Mutating an antibody Fv against a Thiothrix AlpA family phage regulatory protein

Target sequence: MTEVTQQTRAQRQAERLHFNKIAAENFPQVGNVRANQSAAYLGLGLSTFWLYVEQGRIKRPIKYGVRVSVWDAVYIHQLRETGIPPAPKKTAGEAA

Starting Fv: VH: QVQLQESGPGLVKPSQTLSLTCSFSGFSSKIRGYGIGWIRQPSGKGLEWLAYILYSDFKIYNPSLKSRLTISKDTSKNQVSLKITSVTAADTAVYFCARIKFGTFSYWGQGTLVTVSS VL: DIQMTQSTSSLSASVGDRVTITCRASQRVGYYLAWYQQKPGKAVKLLIYYTNNLQSGVPSRFSGSGSGTDYTLTISSLQQEDFATYFCQQHDSLPYTFGQGTKLEIK

Co-folded model of the target and the binder:
């Protein structure tokens, strides 16, 4: 890893930490929120947030067109306050 | 042992403010994990969710009643209060408080009847 | 608002019967469906959450299932203490809404 590459990685990490702080401080009480806002508010990495969605521990998003995924902010508040539930039990033929 | 108990006025005149208190024990309102919600059941009708309040004082109200509802908590007394302003006969119901987590109400009080009558 | 419909308001059954109570949501609520038991003069009791998760202390004769927008509560062998009113509730989105109830009575 070159010195330039190490500085770029450090700069990107600092930018991510700053964004996460702002997202958590400005998290809306109501309305729609995106994955990065929600992950920051929950104190999760973005990949962990999506893993929890895949596992069913966090509900799947509402789709606005093909590229925009949102959650209800109130739902994310509930997760932060009461914890993230375990994955639902699997049952043959059962669908979310 | 988790317990919740509602207290209320029994009888309220139209246009007055209905005040309800939920006293609870067997879990701490000082520890993140649970909230307290209010549900009512008018005579001959189903259950209607009114509001809840979480540990951090986060509050959500049923939109159909939001302008008339106020929920608050007193963590030192393990109490949650609900006020409903400008009551009418339509507010006559049994009022329940319940512990909420993940949108479900795991423990309920026995309910308190409130009648709105002249 | 998501309407929850229990098309049967009253159901008669005998001790030992297998009983099924149904609930339909006006739109998909996924796994976020709960069942409650209400008896006169007693606190309402949570039976099932997340469609098929049994609440602690609830007898194993109670079970839940769902497909699409249709959900069922099943009591495999009805006991005397099971005569009550049963409500479904969606816990997917606000406002939380309940079915009108199904009263289970002695035949």
């Amino acid at each position: 890893m070159t010195e330039v590459t190490q500085q770029t990685r450090a700069q990107r990490q600092a930018e991510r930490l700053h964004f996460n702080k702002i997202a958590a401080e400005n998290f809306p009480q109501v309305g729609n929120v995106r994955a990065n806002q929600s992950a920051a508010y929950l104190g999760l990495g973005l990949s962990t947030f999506w893993l929890y969605v895949e596992q069913g521990r966090i509900k799947r998003p509402i789709k606005y067109g093909v590229r925009v995924s949102v959650w209800d902010a109130v739902y994310i508040h509930q997760l932060r306050e009461t914890g993230i539930p375990p994955a639902p039990k699997k049952t043959a033929g059962e669908a979310a | 042992q988790v317990q919740l108990q509602e207290s209320g006025p029994g009888l309220v005149k139209p246009s007055q403010t209905l005040s309800l208190t939920c006293s609870f024990s067997g879990f701490s309102s000082k520890i993140r994990g649970y909230g307290i919600g209010w549900i009512r059941q008018p005579s001959g009708k189903g259950l209607e969710w009114l509001a809840y309040i979480l540990y951090s004082d986060f509050k959500i109200y049923n939109p159909s009643l939001k302008s008339r509802l106020t929920i608050s908590k007193d963590t030192s007394k393990n109490q949650v209060s609900l006020k409903i302003t400008s009551v009418t006969a339509a507010d006559t119901a049994v009022y329940f408080c319940a512990r909420i987590k993940f949108g479900t109400f795991s423990y309920w009080g026995q309910g308190t009847l409130v009648t709105v009558s002249s | 608002d998501i309407q929850m419909t229990q098309s049967t308001s009253s159901l008669s059954a005998s001790v030992g019967d297998r009983v099924t109570i149904t609930c339909r949501a006006s739109q998909r609520v996924g796994y976020y469906l709960a069942w409650y038991q209400q008896k006169p003069g007693k606190a309402v009791k949570l039976l099932i959450y997340y469609t098929n998760n049994l609440q602690s202390g609830v007898p194993s004769r109670f079970s839940g299932s769902g497909s699409g927008t249709d959900y069922t509560l099943t009591i495999s062998s009805l006991q005397q203490e099971d005569f009550a009113t049963y409500f479904c509730q969606q816990h997917d989105s606000l406002p939380y809404t309940f079915g009108q109830g199904t009263k289970l009575e002695i035949k």

The site on this AlpA family protein centres on a helix carrying V74, H77, Q78, E81 and T82, followed by a proline-rich loop. VH initially covers most of the helical surface, while VL meets the loop and nearby K59. The structures and binding effects described here all come from computational prediction, with nothing measured at the bench.

Binder residues are marked VH or VL, and unmarked residues belong to the target. Numbering is sequential along each chain. Each candidate is built on and compared with the incumbent, the best design so far.

(1) VH takes R to T at position 32 and G to M at position 103. The arginine only grazes E81, and the glycine has no consistent contact. The takeaway is that predicted binding improves, and both mutations enter the incumbent. VH T32 stays peripheral, but VH M103 lies against Y75 and Q78 and makes a backbone hydrogen bond to T82. VH Y34 and VH Y55 gain backbone hydrogen bonds to E81, VH I100 replaces VH K101 against T82, and VL L94 slips off V74. Methionine plausibly fills empty space beside the helix, though neither mutation is tested alone.

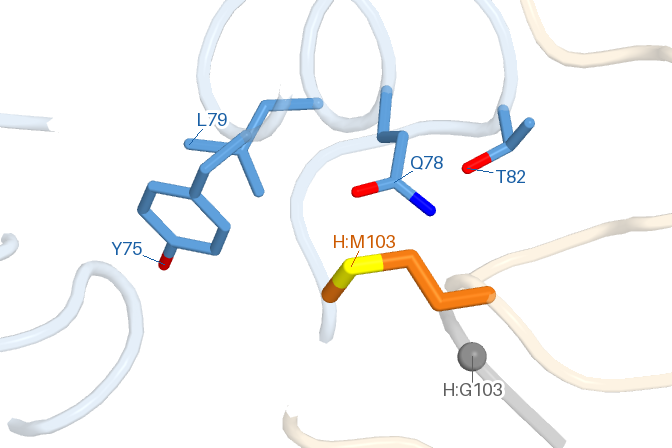
VH G to M at position 103, with the old side chain gray, the new one orange, and target Y75, Q78, L79 and T82 blue. Only one of the repeated predictions is pictured each time, with dashes for its possible hydrogen bonds; the discussion ignores those that don't recur across predictions.

(2) VH Y to Q at position 34 changes a residue whose main chain bonds to that of E81. The binder is expected to bind much as before, so the incumbent stays. Glutamine only brushes E81, suggesting that this particular bond is dispensable.

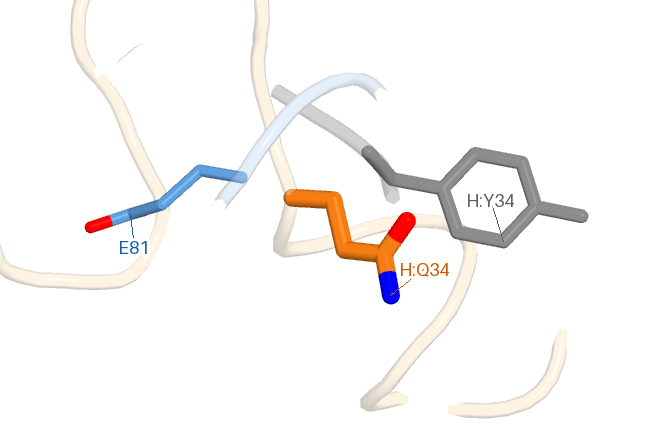
VH Y to Q at position 34, beside target E81.

(3) VH F to Y at position 102 adds a hydroxyl to a ring lying along G83, I84, P85 and P86, at a residue bonded backbone to backbone with T82. The variant is predicted to keep the incumbent's affinity and is not adopted. Tyrosine reproduces those contacts, its hydroxyl apparently adding nothing.

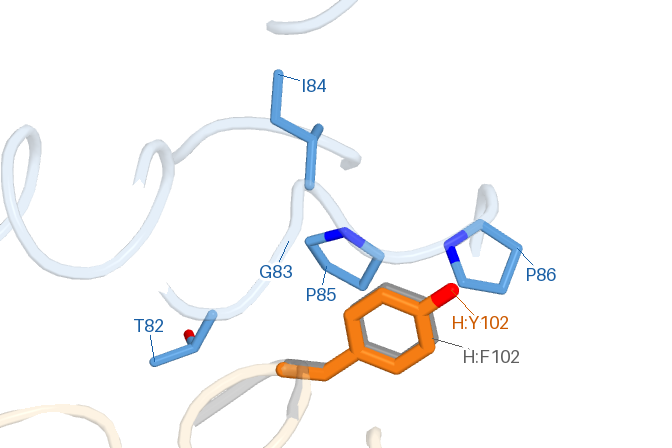
VH F to Y at position 102, with target T82 through P86.

(4) VL takes Y to F at position 49, a framework contact with P86, and D to N at position 92, which holds K59 by a salt bridge and a backbone hydrogen bond. The modelled complex is about equally stable, and the incumbent stands. VL F49 still meets P86, while VL N92 keeps only the hydrogen bond. VL N53 gains contact with K89, and VL Y50 loses its bond to G56. The salt bridge seems inessential here.

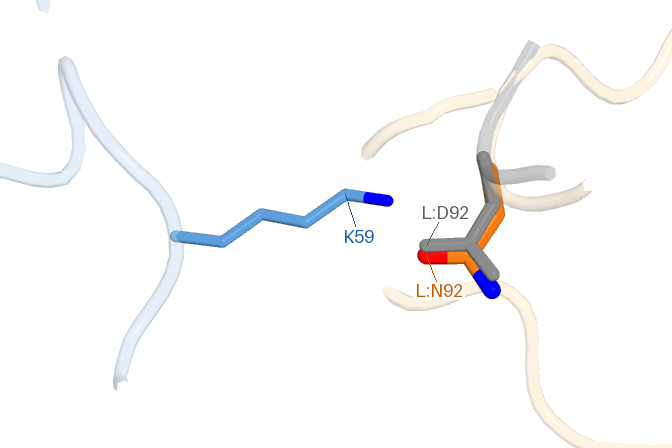
VL D to N at position 92, beside target K59.

(5) VH F to I at position 58 replaces a ring resting on Q29, V74 and H77. Predicted binding is essentially unaltered, so phenylalanine stays. Isoleucine retains Q29 and H77, and VH L54 also reaches H77, while VH G33 and VH Y34 lose their backbone bonds to E81. An aromatic ring appears optional.

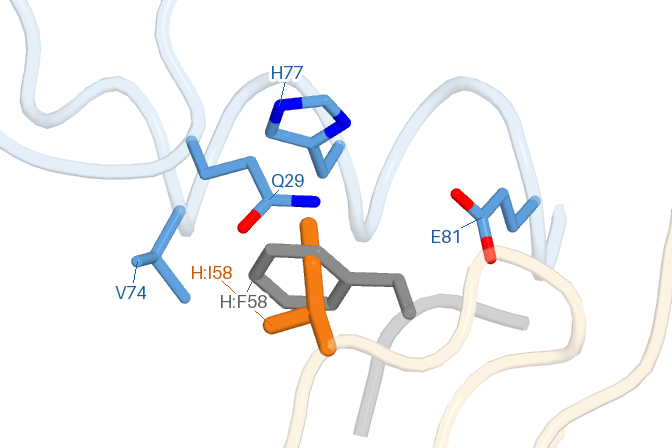
VH F to I at position 58, with target Q29, V74, H77 and E81.

(6) VH F to L at position 102 puts an aliphatic group where the ring spans G83 through P86. This variant is predicted to bind about the same and is set aside. Leucine keeps G83, P85 and the T82 bond but gives up I84 and P86. VH Y55 also releases E81, and VL Y50 releases G56 and P88. Partial hydrophobic cover of the loop may suffice.

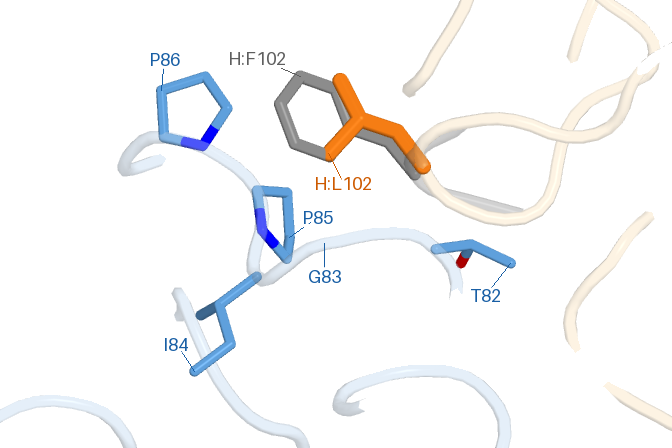
VH F to L at position 102, with target T82 through P86.

(7) This candidate pairs VH S to K at position 56 with VL Y to W at position 50. The serine hydrogen-bonds to E81 through backbone and side chain; the tyrosine bonds to the G56 backbone and touches P88. Predicted binding deteriorates, and both are discarded. Lysine loses the E81 bonds and brings positive charge near R80, while tryptophan contacts P85 and P88 without bonding to G56. Lost bonds and repulsion are plausible causes, but the mutations cannot be separated.

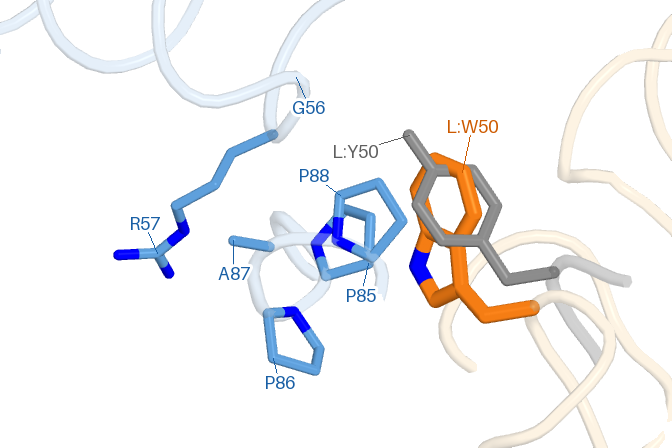
VL Y to W at position 50, with target G56, R57 and P85 through P88.

(8) VH F to P at position 58 again removes the ring from Q29, V74 and H77. The binder is expected to bind less avidly, so the incumbent remains. Proline scarcely reaches Q29 and H77. Since isoleucine is tolerated, the cost may lie in proline's constrained backbone and missing amide hydrogen.

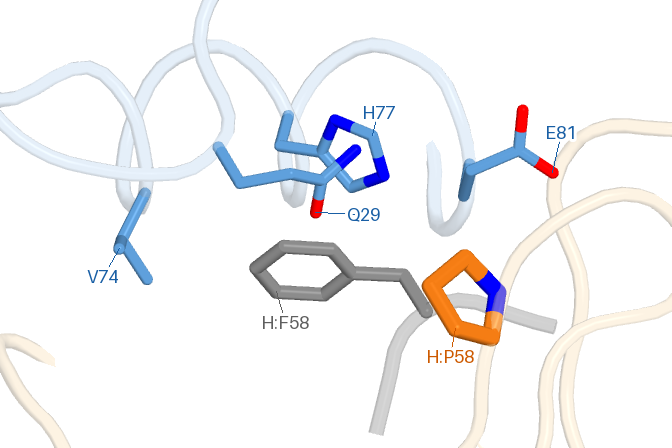
VH F to P at position 58, with target Q29, V74, H77 and E81.

(9) VL takes N to I at position 52 and L to F at position 94. The asparagine touches K89 and bonds to its backbone; the leucine skims V74 and Q78. Computed affinity stays near the incumbent's, and neither is kept. VL I52 trades the bond for packing against P88 and K89, and VL F94 settles onto V74 and Q78. Added nonpolar contact may just offset the lost bond.

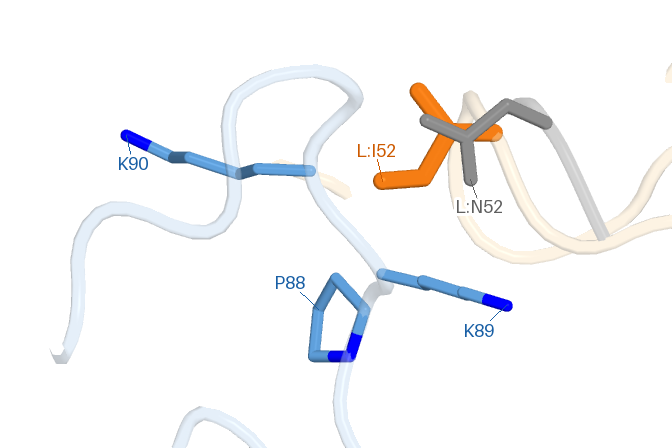
VL N to I at position 52, with target P88, K89 and K90.

(10) VL L to H at position 94 changes that same loosely engaged leucine near V74 and Q78. The complex is modelled as similarly stable, leaving the incumbent in place. Histidine is equally detached, which probably explains the indifference, although VH Y55 loses its E81 bond.

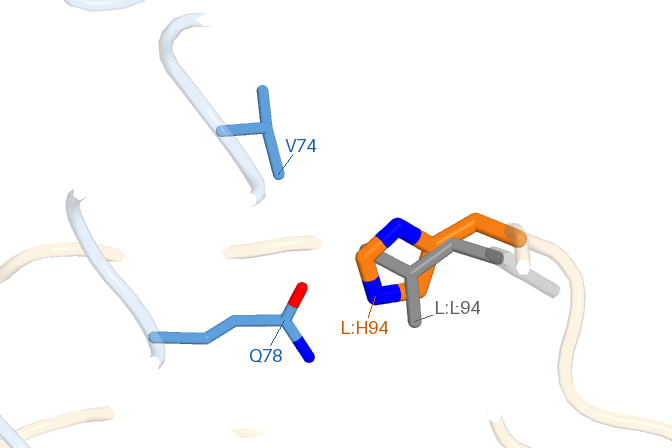
VL L to H at position 94, with target V74 and Q78.

(11) VL takes Y to F at position 50 and N to R at position 52, replacing side chains bonded to the backbones of G56 and K89 respectively. Predicted binding is little changed, and the pair is dropped. Both bonds disappear, but VL F50 rests on P85 and P88, and VL R52 runs along K89 and T91 to form a salt bridge with E94. Gains and losses may cancel.

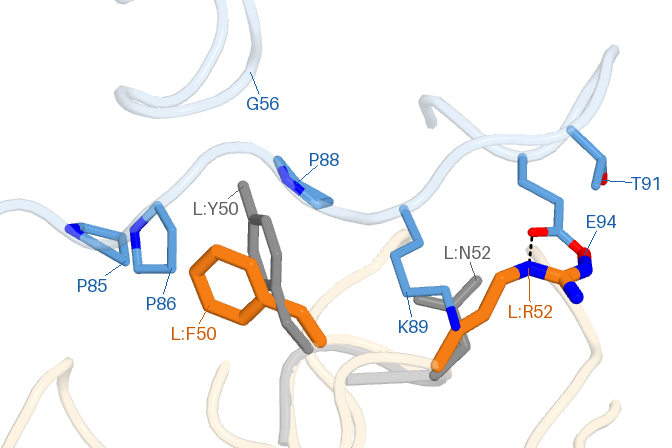
VL Y to F at position 50 and N to R at position 52, with target G56, P85, P88, K89, T91 and E94.

(12) VH takes S to Y at position 56, a hydrogen-bonding partner of E81, and K to Q at position 101, which now only grazes T82. This variant is predicted to bind worse and is rejected. VH Y56 leans on R80 and E81 without the serine's bonds, while VH Q101 remains marginal. VH G33 loses its E81 bond, and VL Y31 picks up A95. Together with candidate 7, this suggests that the small serine matters, though neither isolates it.

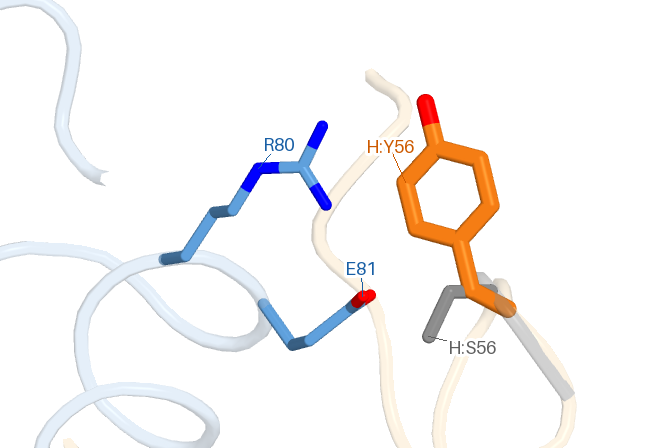
VH S to Y at position 56, with target R80 and E81.

(13) VH F to N at position 58, facing Q29, V74 and H77, comes with VL Y to L at position 31, facing P88. Predicted binding holds steady, and the incumbent is retained. Asparagine hydrogen-bonds to H77 and leucine keeps P88, while VH G33 loses its E81 bond. A polar contact can apparently stand in for the ring's packing.

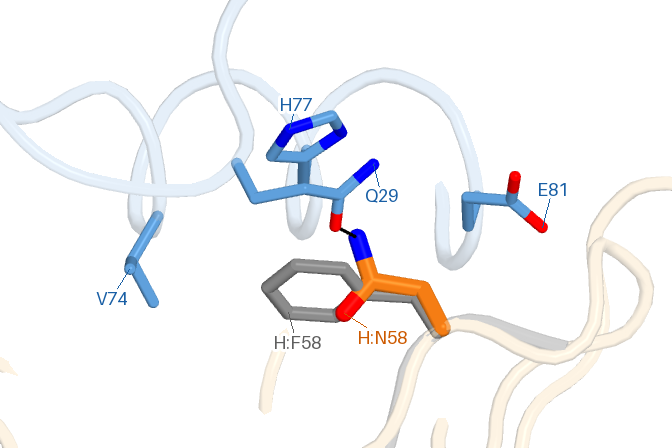
VH F to N at position 58, with target Q29, V74, H77 and E81.

(14) VL takes N to W at position 52, which bonds to the K89 backbone, and N to E at position 53, which lightly brushes P86 through K89. The binder is expected to hold the target less tightly, so neither carries forward. Both new residues touch K89 and bond to its backbone, and tryptophan also reaches K90 and T91, but VL Y49 loses P86. That loss may contribute, yet the contacts do not clearly explain the decline.

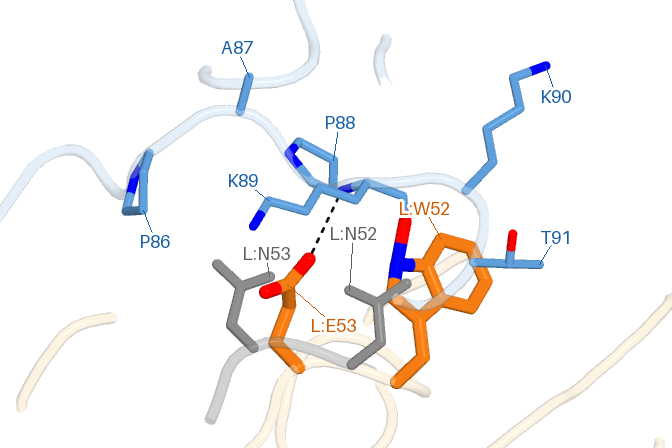
VL N to W at position 52 and N to E at position 53, with target P86 through T91.

(15) VL Y to R at position 32 replaces a ring lying against K59. The variant is predicted to gain affinity and becomes the incumbent. Arginine also lies against K59, despite their like charges. The gains appear elsewhere: VH M103 reaches L79, and VL Y50 adds packing against G56 and P86. The interface may settle more snugly overall, since the local contact alone offers no explanation.

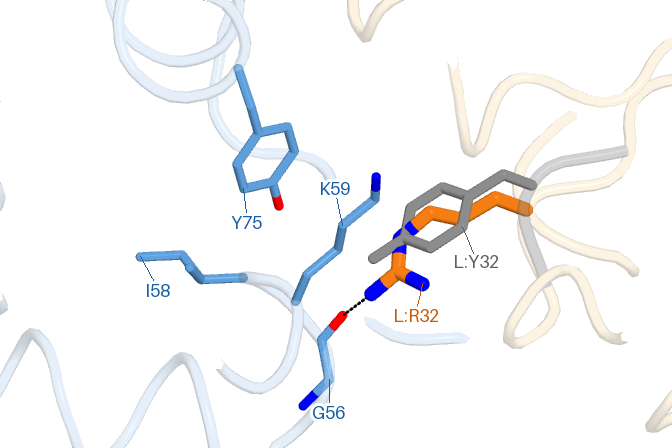
VL Y to R at position 32, with target G56, I58, K59 and Y75.

(16) VH F to N at position 102 replaces the ring along G83 through P86, and VL D to G at position 92 removes the carboxylate paired with K59. The modelled complex is less stable, and the incumbent stands. Both backbone bonds survive, but the salt bridge goes and asparagine's packing shrinks to P85, which VH M103 now also touches. Since candidate 4 tolerates losing the bridge, reduced hydrophobic cover is a reasonable suspect, though glycine's flexibility could also contribute.

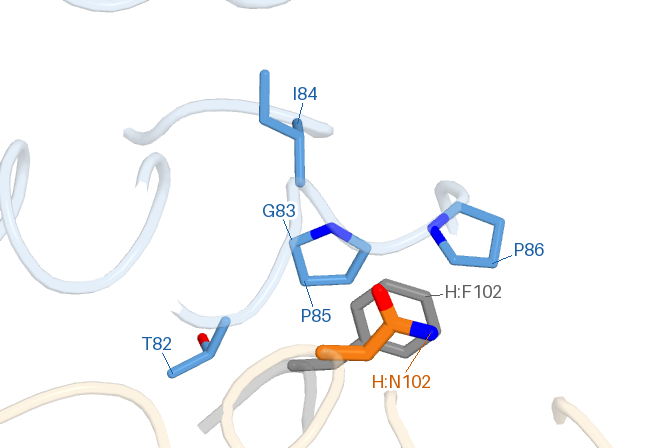
VH F to N at position 102, with target T82 through P86.

The best design is candidate 15, carrying VH R to T at position 32, VH G to M at position 103 and VL Y to R at position 32. It is predicted to bind far better than the starting Fv, with moderate confidence in the modelled interface.

Final Fv: VH: QVQLQESGPGLVKPSQTLSLTCSFSGFSSKITGYGIGWIRQPSGKGLEWLAYILYSDFKIYNPSLKSRLTISKDTSKNQVSLKITSVTAADTAVYFCARIKFMTFSYWGQGTLVTVSS VL: DIQMTQSTSSLSASVGDRVTITCRASQRVGYRLAWYQQKPGKAVKLLIYYTNNLQSGVPSRFSGSGSGTDYTLTISSLQQEDFATYFCQQHDSLPYTFGQGTKLEIK

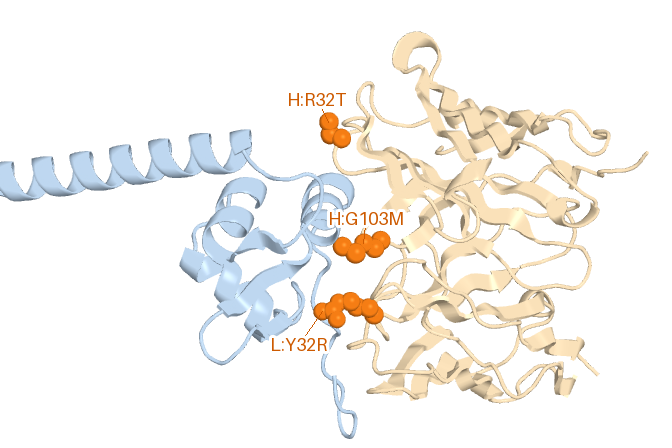
The final complex, with the target pale blue, the binder pale orange and side chains that differ from the start as orange spheres.

Against this target, the predictions favor hydrophobic cover anchored by hydrogen bonds. The best design places VH M103 against Y75, Q78 and L79, and VH position 102 over the adjoining loop, where phenylalanine, tyrosine or leucine serves. Small, polar VH S56 appears suited to E81, while VH Y52 and VL Y96, never varied, bond to Q78. Arginine is favored over tyrosine at VL position 32, and VL Y49, VL Y50 and VL N52 line the proline-rich loop.

VH position 58 and VL position 94 tolerate varied chemistry, but proline at the former weakens predicted binding. With less certainty, because they come from paired mutations, the predictions also disfavor bulky or positive residues at VH position 56, asparagine at VH position 102 alongside glycine at VL position 92, and VL W52 combined with VL E53.